# Mutations in a minibinder against nucleoside 2-deoxyribosyltransferase

The target was nucleoside 2-deoxyribosyltransferase from Streptosporangiales.

Target sequence: MTSNGPRVFLAAPYTQWLDPSTRLVRADLRNRLNRLRGGLIEAGAHVFSAHHNERWGAEWLPAEECTPADFRAMRVADAVCAVVGSPASGGVAVELGWASALGKPVLAIMDDGADCTPLISGLHTITDVTYLEADMCWSDAFVESVIQATLTAAKTNTEAPSPGGAEARLGGTGYVGVSGR

Starting binder sequence: HHPMTPRERRKARIAELIEEVQAGLPEMDSRTLREYASEIQWDLLEVPEPDIIEKLEALLRAVDAAIRRRR

Folding the sequences together gives this model.
């Protein structure tokens, strides 16, 4: 079965990253997210990205649509790769709170100048979090390290039983499959 | 003016996806196929209609087979 790769939730600031003249995510930030998403997909992962799904701002989803879609994706994700950007993002903070409560391992990119609530900087005390400091240019080596750490976290989550993230242990039971939500 | 509901927009987007993949499948490279496989996987979480689910599952099988052939 070639389509059973890990599911990755890619979180990043959104409204803070919009270019006011184009109303799209700034091109340099778009490139960074595309490099992460593309590398994960090339490695066989399935990536949820609100930025990509909403065409970087061109196809905005209203809150009543994006909130439940984001949460459904989070529920089935094997790992979260999150950019803790600057300025602080309420959306990322909420999604990391969901990840923690659902027992999802987190790969947190501390981007240059990242500013966040103490609940994000302390998240590792209650959640499986790896913090990686981004270089200013997001070198190819840095991007590759993020991809590999994210894939490793996804494998560990699916191979180990977790009370909060029971998808790995419950996935083999009959009627609780993905279609019954 | 009568804007589409969220459900109507989703169905329209999925119908376009299905047509796009079916029409382009013989010409797609491995990277494009993997991107569509990813998108189909997430769309399967969003659709309640059994007939659309069946179409998406068949499409995913075709995309997977195409990925295997290009390797």
């Amino acid at each position: 079965m070639t389509s059973n790769g890990p599911r990755v939730f890619l979180a990043a600031p959104y409204t803070q990253w919009l270019d006011p003249s184009t109303r799209l995510v700034r091109a340099d930030l778009r490139n960074r997210l595309n490099r992460l998403r593309g590398g994960l997909i090339e490695a066989g992962a399935h990536v949820f990205s609100a930025h990509h799904n909403e065409r970087w701002g061109a196809e905005w989803l209203p809150a009543e649509e994006c909130t439940p879609a984001d949460f459904r994706a989070m529920r089935v994700a094997d790992a979260v790769c999150a950019v803790v950007g600057s300025p602080a993002s309420g959306g990322v903070a909420v999604e990391l709170g969901w990840a923690s409560a659902l027992g999802k391992p987190v790969l947190a990119i501390m981007d240059d100048g990242a500013d966040c609530t103490p609940l994000i900087s302390g998240l590792h005390t209650i959640t499986d979090v790896t913090y990686l400091e981004a270089d200013m240019c997001w070198s190819d080596a840095f991007v590759e390290s993020v991809i590999q750490a994210t894939l490793t976290a996804a494998k560990t989550n699916t191979e180990a039983p977790s009370p909060g993230g029971a998808e790995a242990r419950l996935g083999g039971t009959g009627y609780v499959g993905v279609s019954g939500r | 003016h009568h804007p589409m509901t969220p459900r109507e927009r989703r169905k329209a987007r999925i119908a376009e996806l299905i047509e796009e993949v079916q029409a382009g499948l013989p010409e797609m490279d491995s990277r494009t196929l993997r991107e569509y496989a990813s998108e189909i996987q997430w769309d399967l979480l969003e659709v309640p209609e059994p007939d659309i689910i069946e179409k998406l599952e068949a499409l995913l099988r075709a995309v997977d087979a195409a990925i295997r052939r290009r390797r």

All structures and binding effects described here were computed, and none was measured in a laboratory.

## Helices 1 and 2 and their target partners

Trial 1 introduced R31S in binder helix 2, where the arginine had lain against target E42 and formed a salt bridge with it. Predicted binding was essentially unchanged, and the starting design remained the parent sequence. The serine hydrogen-bonded to target E42 in a shifted pose, suggesting that a neutral polar group could stand in for the positive charge.

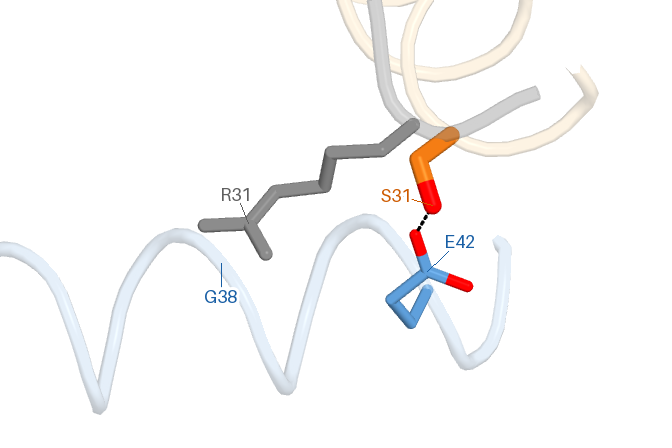
R31S is shown with the old side chain in gray, the new one in orange, and target G38 and E42 in blue. These views use one predicted model apiece and draw its polar contacts as dashes; the text follows the consensus of the predictions, so the two can differ.

Trial 2 combined R31E/S38H/E46F along helix 2. Binder R31 and E46 had formed salt bridges with target E42 and R72, respectively, while S38 had touched target I41 and H46 and hydrogen-bonded to the V47 backbone. The modelled interface deteriorated. No reliable pose emerged, so charge repulsion at position 31, crowding at 38 and a lost ion pair at 46 all remained possible causes.

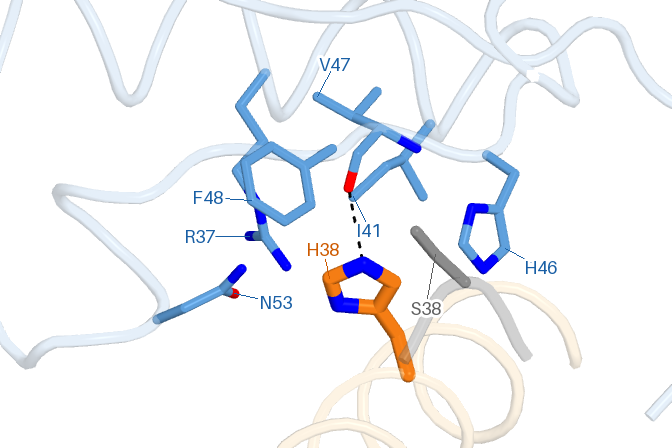
S38H is shown with target R37, I41, H46, V47, F48 and N53.

In trial 3, R10S replaced a helix 1 arginine that had no persistent contact with the target. Predicted binding was weaker. The serine had no lasting partner either, and although binder I67 gained a contact with target T2, the contacts did not explain the decline.

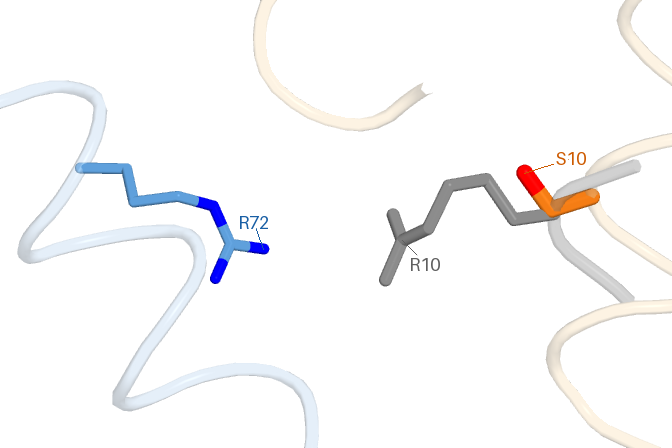
R10S is shown with target R72.

Trial 4 made E39D/W42E in helix 2. Binder E39 had only grazed target R55, whereas W42 had rested against target R7, H46, V47, F48, A73 and V76 and hydrogen-bonded to the V47 backbone. The pair was computed to be unfavorable. The binder adopted a different pose, in which D39 had no stable partner and E42 paired with target R55 but lay near the like-charged target E59. In this sequence, the new arrangement apparently did not make up for the lost aromatic packing, although neither mutation was tested alone.

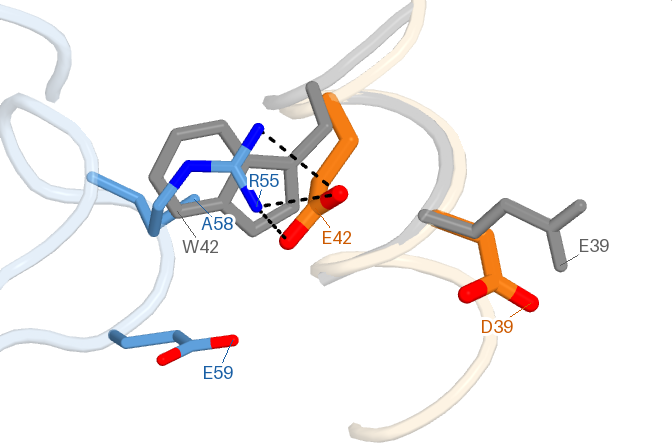
E39D/W42E is shown with target R55, A58 and E59, with the old binder superimposed on the new pose.

Trial 5 tested E35M/S38I/R68K. Binder E35 had formed a salt bridge with target R37 and touched I41, S38 had bonded to the target V47 backbone, and R68 in helix 3 had hydrogen-bonded to target T2. Predicted binding was much weaker, and the binder could not be placed with confidence. A branched isoleucine cannot reproduce the serine's hydrogen bond and may have been too bulky, but the other mutations could also have contributed.

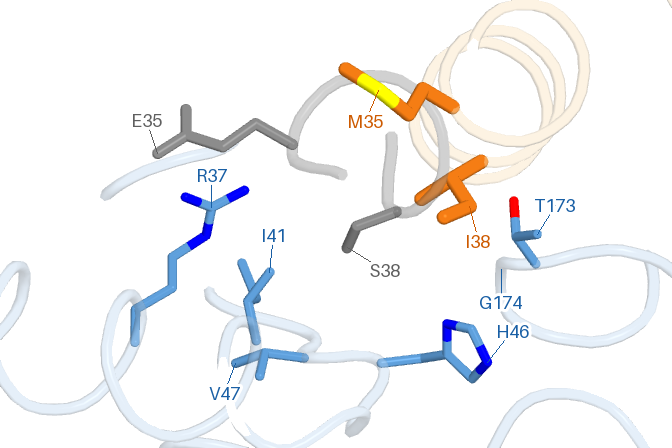
E35M and S38I are shown with target residues including R37, I41, H46 and V47.

Trial 6, S38R/L45M/E46D, changed the same serine along with binder L45, which had contacted target V76, and E46, the partner of target R72. The modelled interface deteriorated sharply, leaving no trustworthy pose. As in trials 2 and 5, position 38 had been enlarged, which hinted at limited room beside the target strand without isolating that cause.

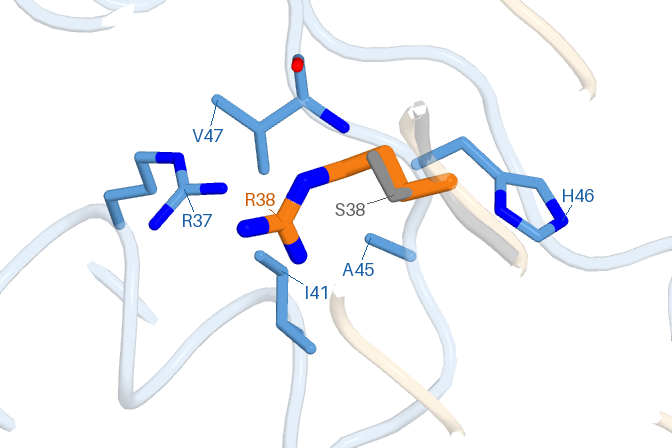
S38R is shown with target R37, I41, A45, H46 and V47, with the variant superimposed on the earlier pose.

## Helix 2 and the adjoining helix 3

Trial 7 introduced R7K/Q41W. Binder R7 in helix 1 had no regular partner, while Q41 in helix 2 had touched target H46 and hydrogen-bonded to target R7 and the S3 backbone. Predicted binding was stronger, and this variant became the parent sequence. Binder W41 lay against target S3, R7, H46 and V76, whereas K7 only brushed target E65. The broad indole ring was the likelier contributor, trading polar bonds for wider packing, though the two effects were not separated.

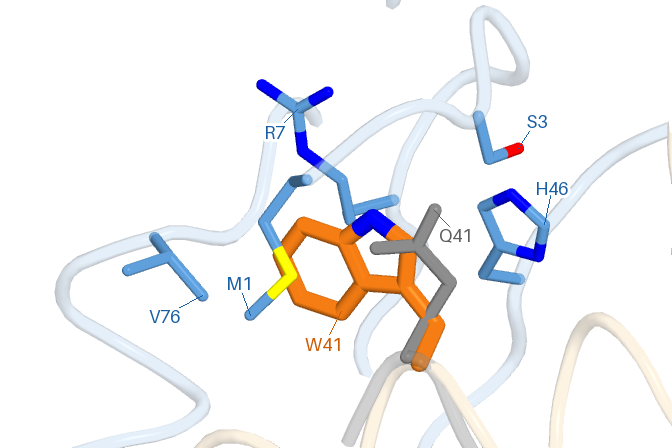
Q41W is shown with target M1, S3, R7, H46 and V76.

In trial 8, L44M/R61Y altered residues in helices 2 and 3 that had not consistently touched the target. The combination was computed to be strongly unfavorable. Neither new side chain found a lasting partner, while binder S38 lost contact with target H46 and binder E46 lost its salt bridge to target R72. The effect may have been indirect, through the packing of the binder's own helices.

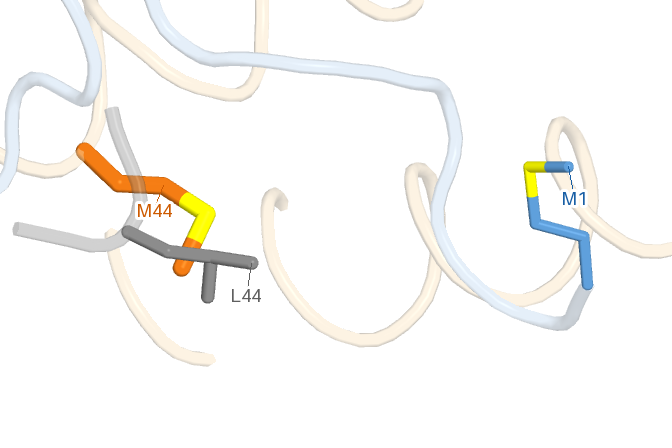
L44M is shown with target M1.

Trial 9 made the single mutation E35F, removing the helix 2 glutamate that had paired with target R37 and touched I41. The modelled interface improved, and the mutation was carried forward. The phenylalanine made only glancing contact with those residues, but binder E39 now formed a salt bridge with target R37, and binder P6 and R9 reached target L61 and E59, respectively. The benefit may therefore have come more from this rearrangement than from the ring's own contacts.

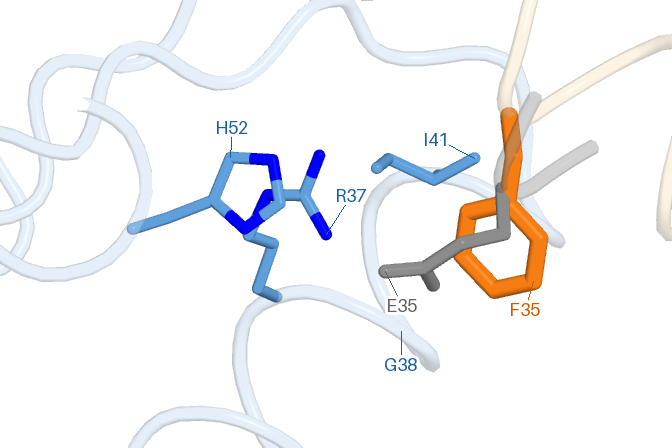
E35F is shown with target R37, G38, I41 and H52.

Trial 10 tested R31E alone, reversing the charge of the binder residue paired with target E42. Predicted binding was far weaker, and no dependable pose was obtained. Because serine had been tolerated here, repulsion between two carboxylates was a better explanation than loss of the salt bridge alone.

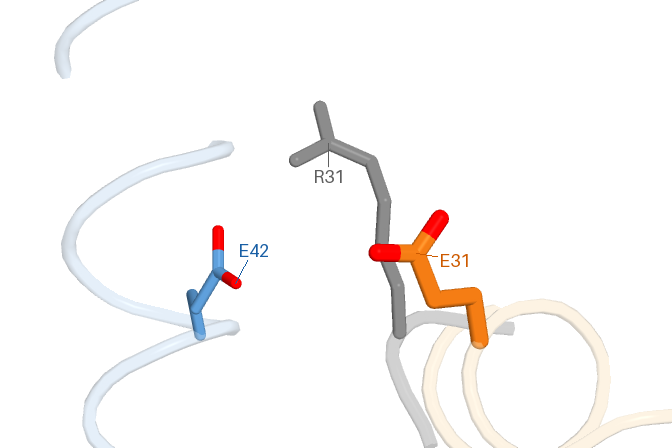
R31E is shown with target E42.

In trial 11, R68Q replaced a helix 3 arginine that by then only skimmed target M1. The mutation was computed to be roughly neutral and was not kept. The glutamine had no persistent contact, binder D64 lost a hydrogen bond to the target S3 backbone, and binder R9 gained a salt bridge to target E59. Position 68 appeared to contribute little in this pose.

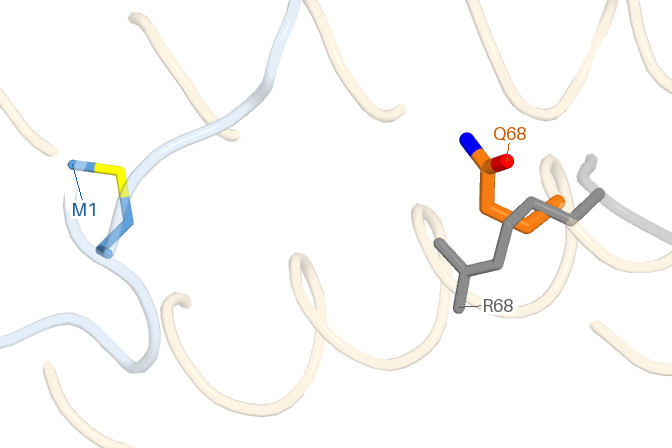
R68Q is shown with target M1.

## The middle of helix 2 and the target segment around F48

Trial 12 combined R34Y/W42L. Binder R34 had contacted target E42, and W42 had covered the patch around target F48, A73 and V76 while hydrogen-bonding to the H46 and V47 backbone. The modelled interface deteriorated severely, and the binder's placement became uncertain. Leucine offers less surface than tryptophan and no side-chain hydrogen bond, which may have mattered, though R34Y could share responsibility.

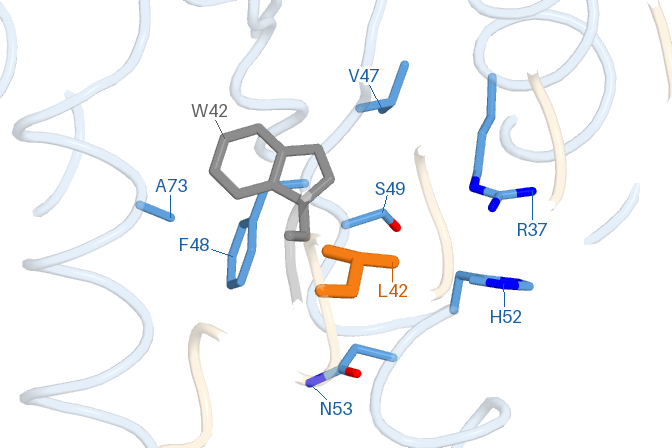
W42L is shown with target residues including V47, F48, H52 and A73.

Trial 13, W42E/E46A, replaced the same tryptophan together with the binder glutamate paired with target R72. The pair was computed to be favorable and entered the parent sequence. In a shifted pose, binder E42 lay against target F48, H52 and N53. It hydrogen-bonded to target H52 and the S49 backbone, and through its own backbone to N53. Binder A46 made only light contacts, while helix 1 gained contacts with target A58, E59 and W60.

This polar network apparently substituted for the tryptophan's packing. The contrast with trial 4 suggested that W42E depended on its surroundings, perhaps the smaller residue at 46 or the aromatic residues now at 35 and 41.

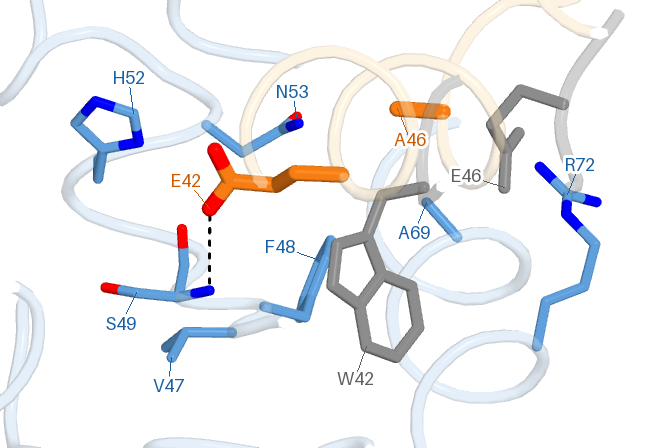
W42E/E46A is shown with target residues including F48, S49, H52, N53 and R72.

Trial 14 applied E42N to the binder glutamate that now engaged target F48, S49, H52 and N53. Predicted binding was much weaker. The asparagine touched target F48 and bonded to the V47 and S49 backbone but no longer engaged H52 or N53, and binder R10 also lost its hydrogen bonds to target N53. A shorter, neutral side chain seemed unable to sustain the network.

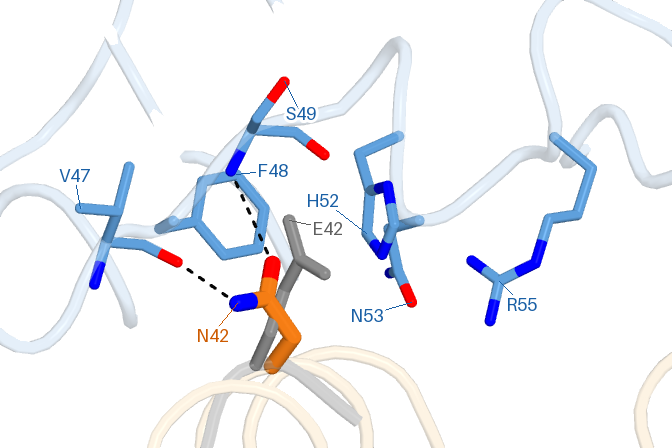
E42N is shown with target V47, F48, S49, H52, N53 and R55.

Trial 15 introduced R9K/E39D/R71Q. Binder R9 had touched target A58 and bonded to its backbone, E39 had paired with target R37 and R55 and hydrogen-bonded to H52, and the terminal R71 had no stable partner. The modelled interface improved, and all three mutations were retained. Binder D39 kept only the salt bridge to target R37, K9 grazed target A58 and E59, and Q71 remained unengaged. Binder F35 now settled against target G38, I41 and E42. That closer packing may have outweighed the lost polar contacts, but it could not be assigned to one mutation.

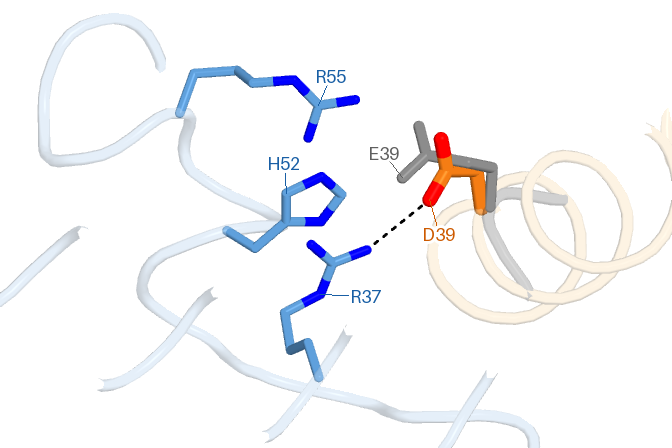
E39D is shown with target R37, H52 and R55.

## Contacts along target H52 to W60

Trial 16 tested P6N/E42D. Binder P6 in helix 1 had rested on target E59 and W60, and binder E42 had maintained its network around target H52. The combination was computed to be unfavorable. Binder N6 touched target E59 and bonded to the W60 backbone, while D42 kept target F48, S49 and N53 but lost H52, which bonded to binder D39 instead. Aspartate may have been too short despite having the same charge, although removing the proline could also have mattered.

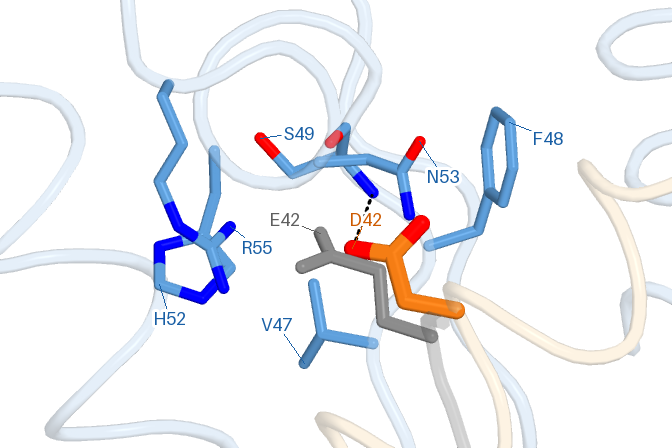
E42D is shown with target V47, F48, S49, H52, N53 and R55.

In trial 17, E42R reversed the charge of the binder residue hydrogen-bonded to target S49, H52 and N53. The modelled interface deteriorated greatly. The arginine still bonded to target H52 and touched N53, but it lost F48 and S49 and sat near the positive target R37. Helix 1 also lost packing against target E59. Repulsion and the loss of a hydrogen-bond acceptor were plausible causes.

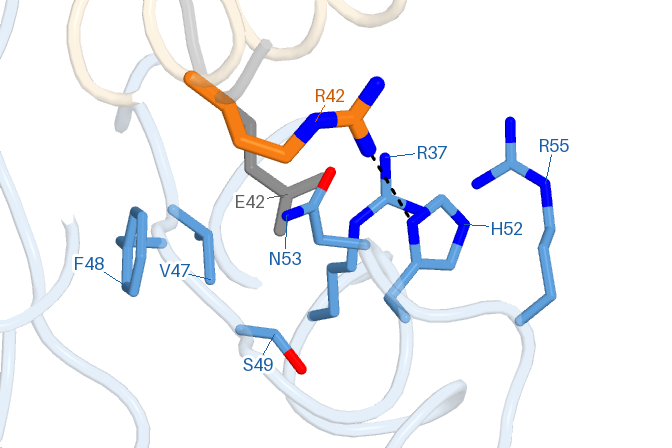
E42R is shown with target residues including R37, F48, S49, H52 and N53.

Trial 18 made R13Y/L60H. Binder R13 in helix 1 had formed a salt bridge with target E59 while lying against the like-charged R55, and L60 in helix 3 had touched target M1. Predicted binding was weaker. Binder Y13 contacted and hydrogen-bonded to target R55, and H60 bonded to target H46, but binder positions 6, 10 and 13 all lost their packing on target E59. Loosening helix 1 from this loop may have cost more than the new bonds supplied.

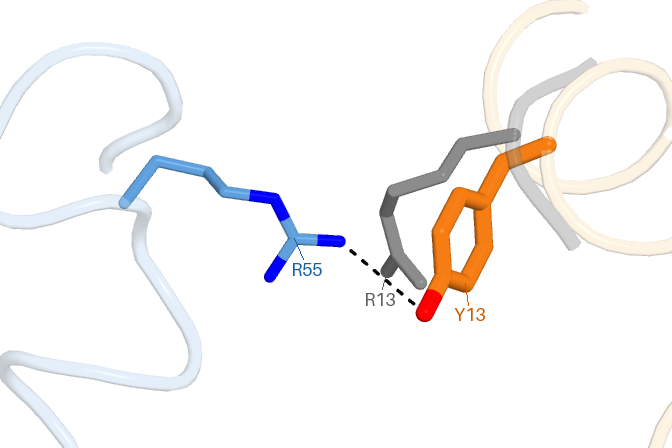
R13Y is shown with target R55, with the old binder superimposed on the new pose.

## The interface as a whole

The best design came from trial 15 and carried R7K/R9K/E35F/E39D/Q41W/W42E/E46A/R71Q. Its predicted binding was far stronger than that of the starting design.

Final binder sequence: HHPMTPKEKRKARIAELIEEVQAGLPEMDSRTLRFYASDIWEDLLAVPEPDIIEKLEALLRAVDAAIRRRQ

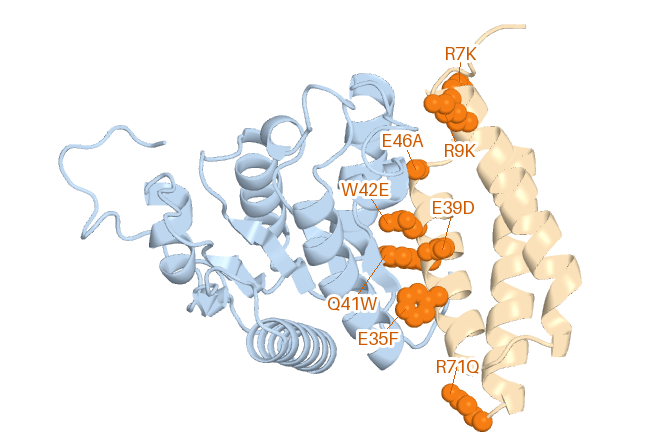
The final complex is shown with the target in pale blue, the binder in pale orange, and side chains that differ from the start as orange spheres.

The predictions favored an interface carried by binder helix 2, with large nonpolar side chains around a polar center. Binder F35 covered target G38, I41 and E42, W41 lay across target R7 and the H46 to F48 strand, and L45 met target F48, R72 and A73. Among them sat a small hydrogen-bonding serine at 38 and an acid at 39 facing target R37. With W41 and A46 present, glutamate was the preferred residue tested at binder position 42, apparently having both the reach and the charge to engage target S49 and H52. At the edges, the favored design held target E59 and W60 through binder P6, R10 and R13, and offered target E42 an arginine at 31, where serine had also been tolerated.

The predictions argued against an acid at binder position 31 and against asparagine or arginine at 42. Less certainly, because these came with other mutations, they disfavored larger residues at 38, leucine or aspartate at 42, and replacement of binder P6 or R13. Even positions without direct target contacts could not be assumed free to change.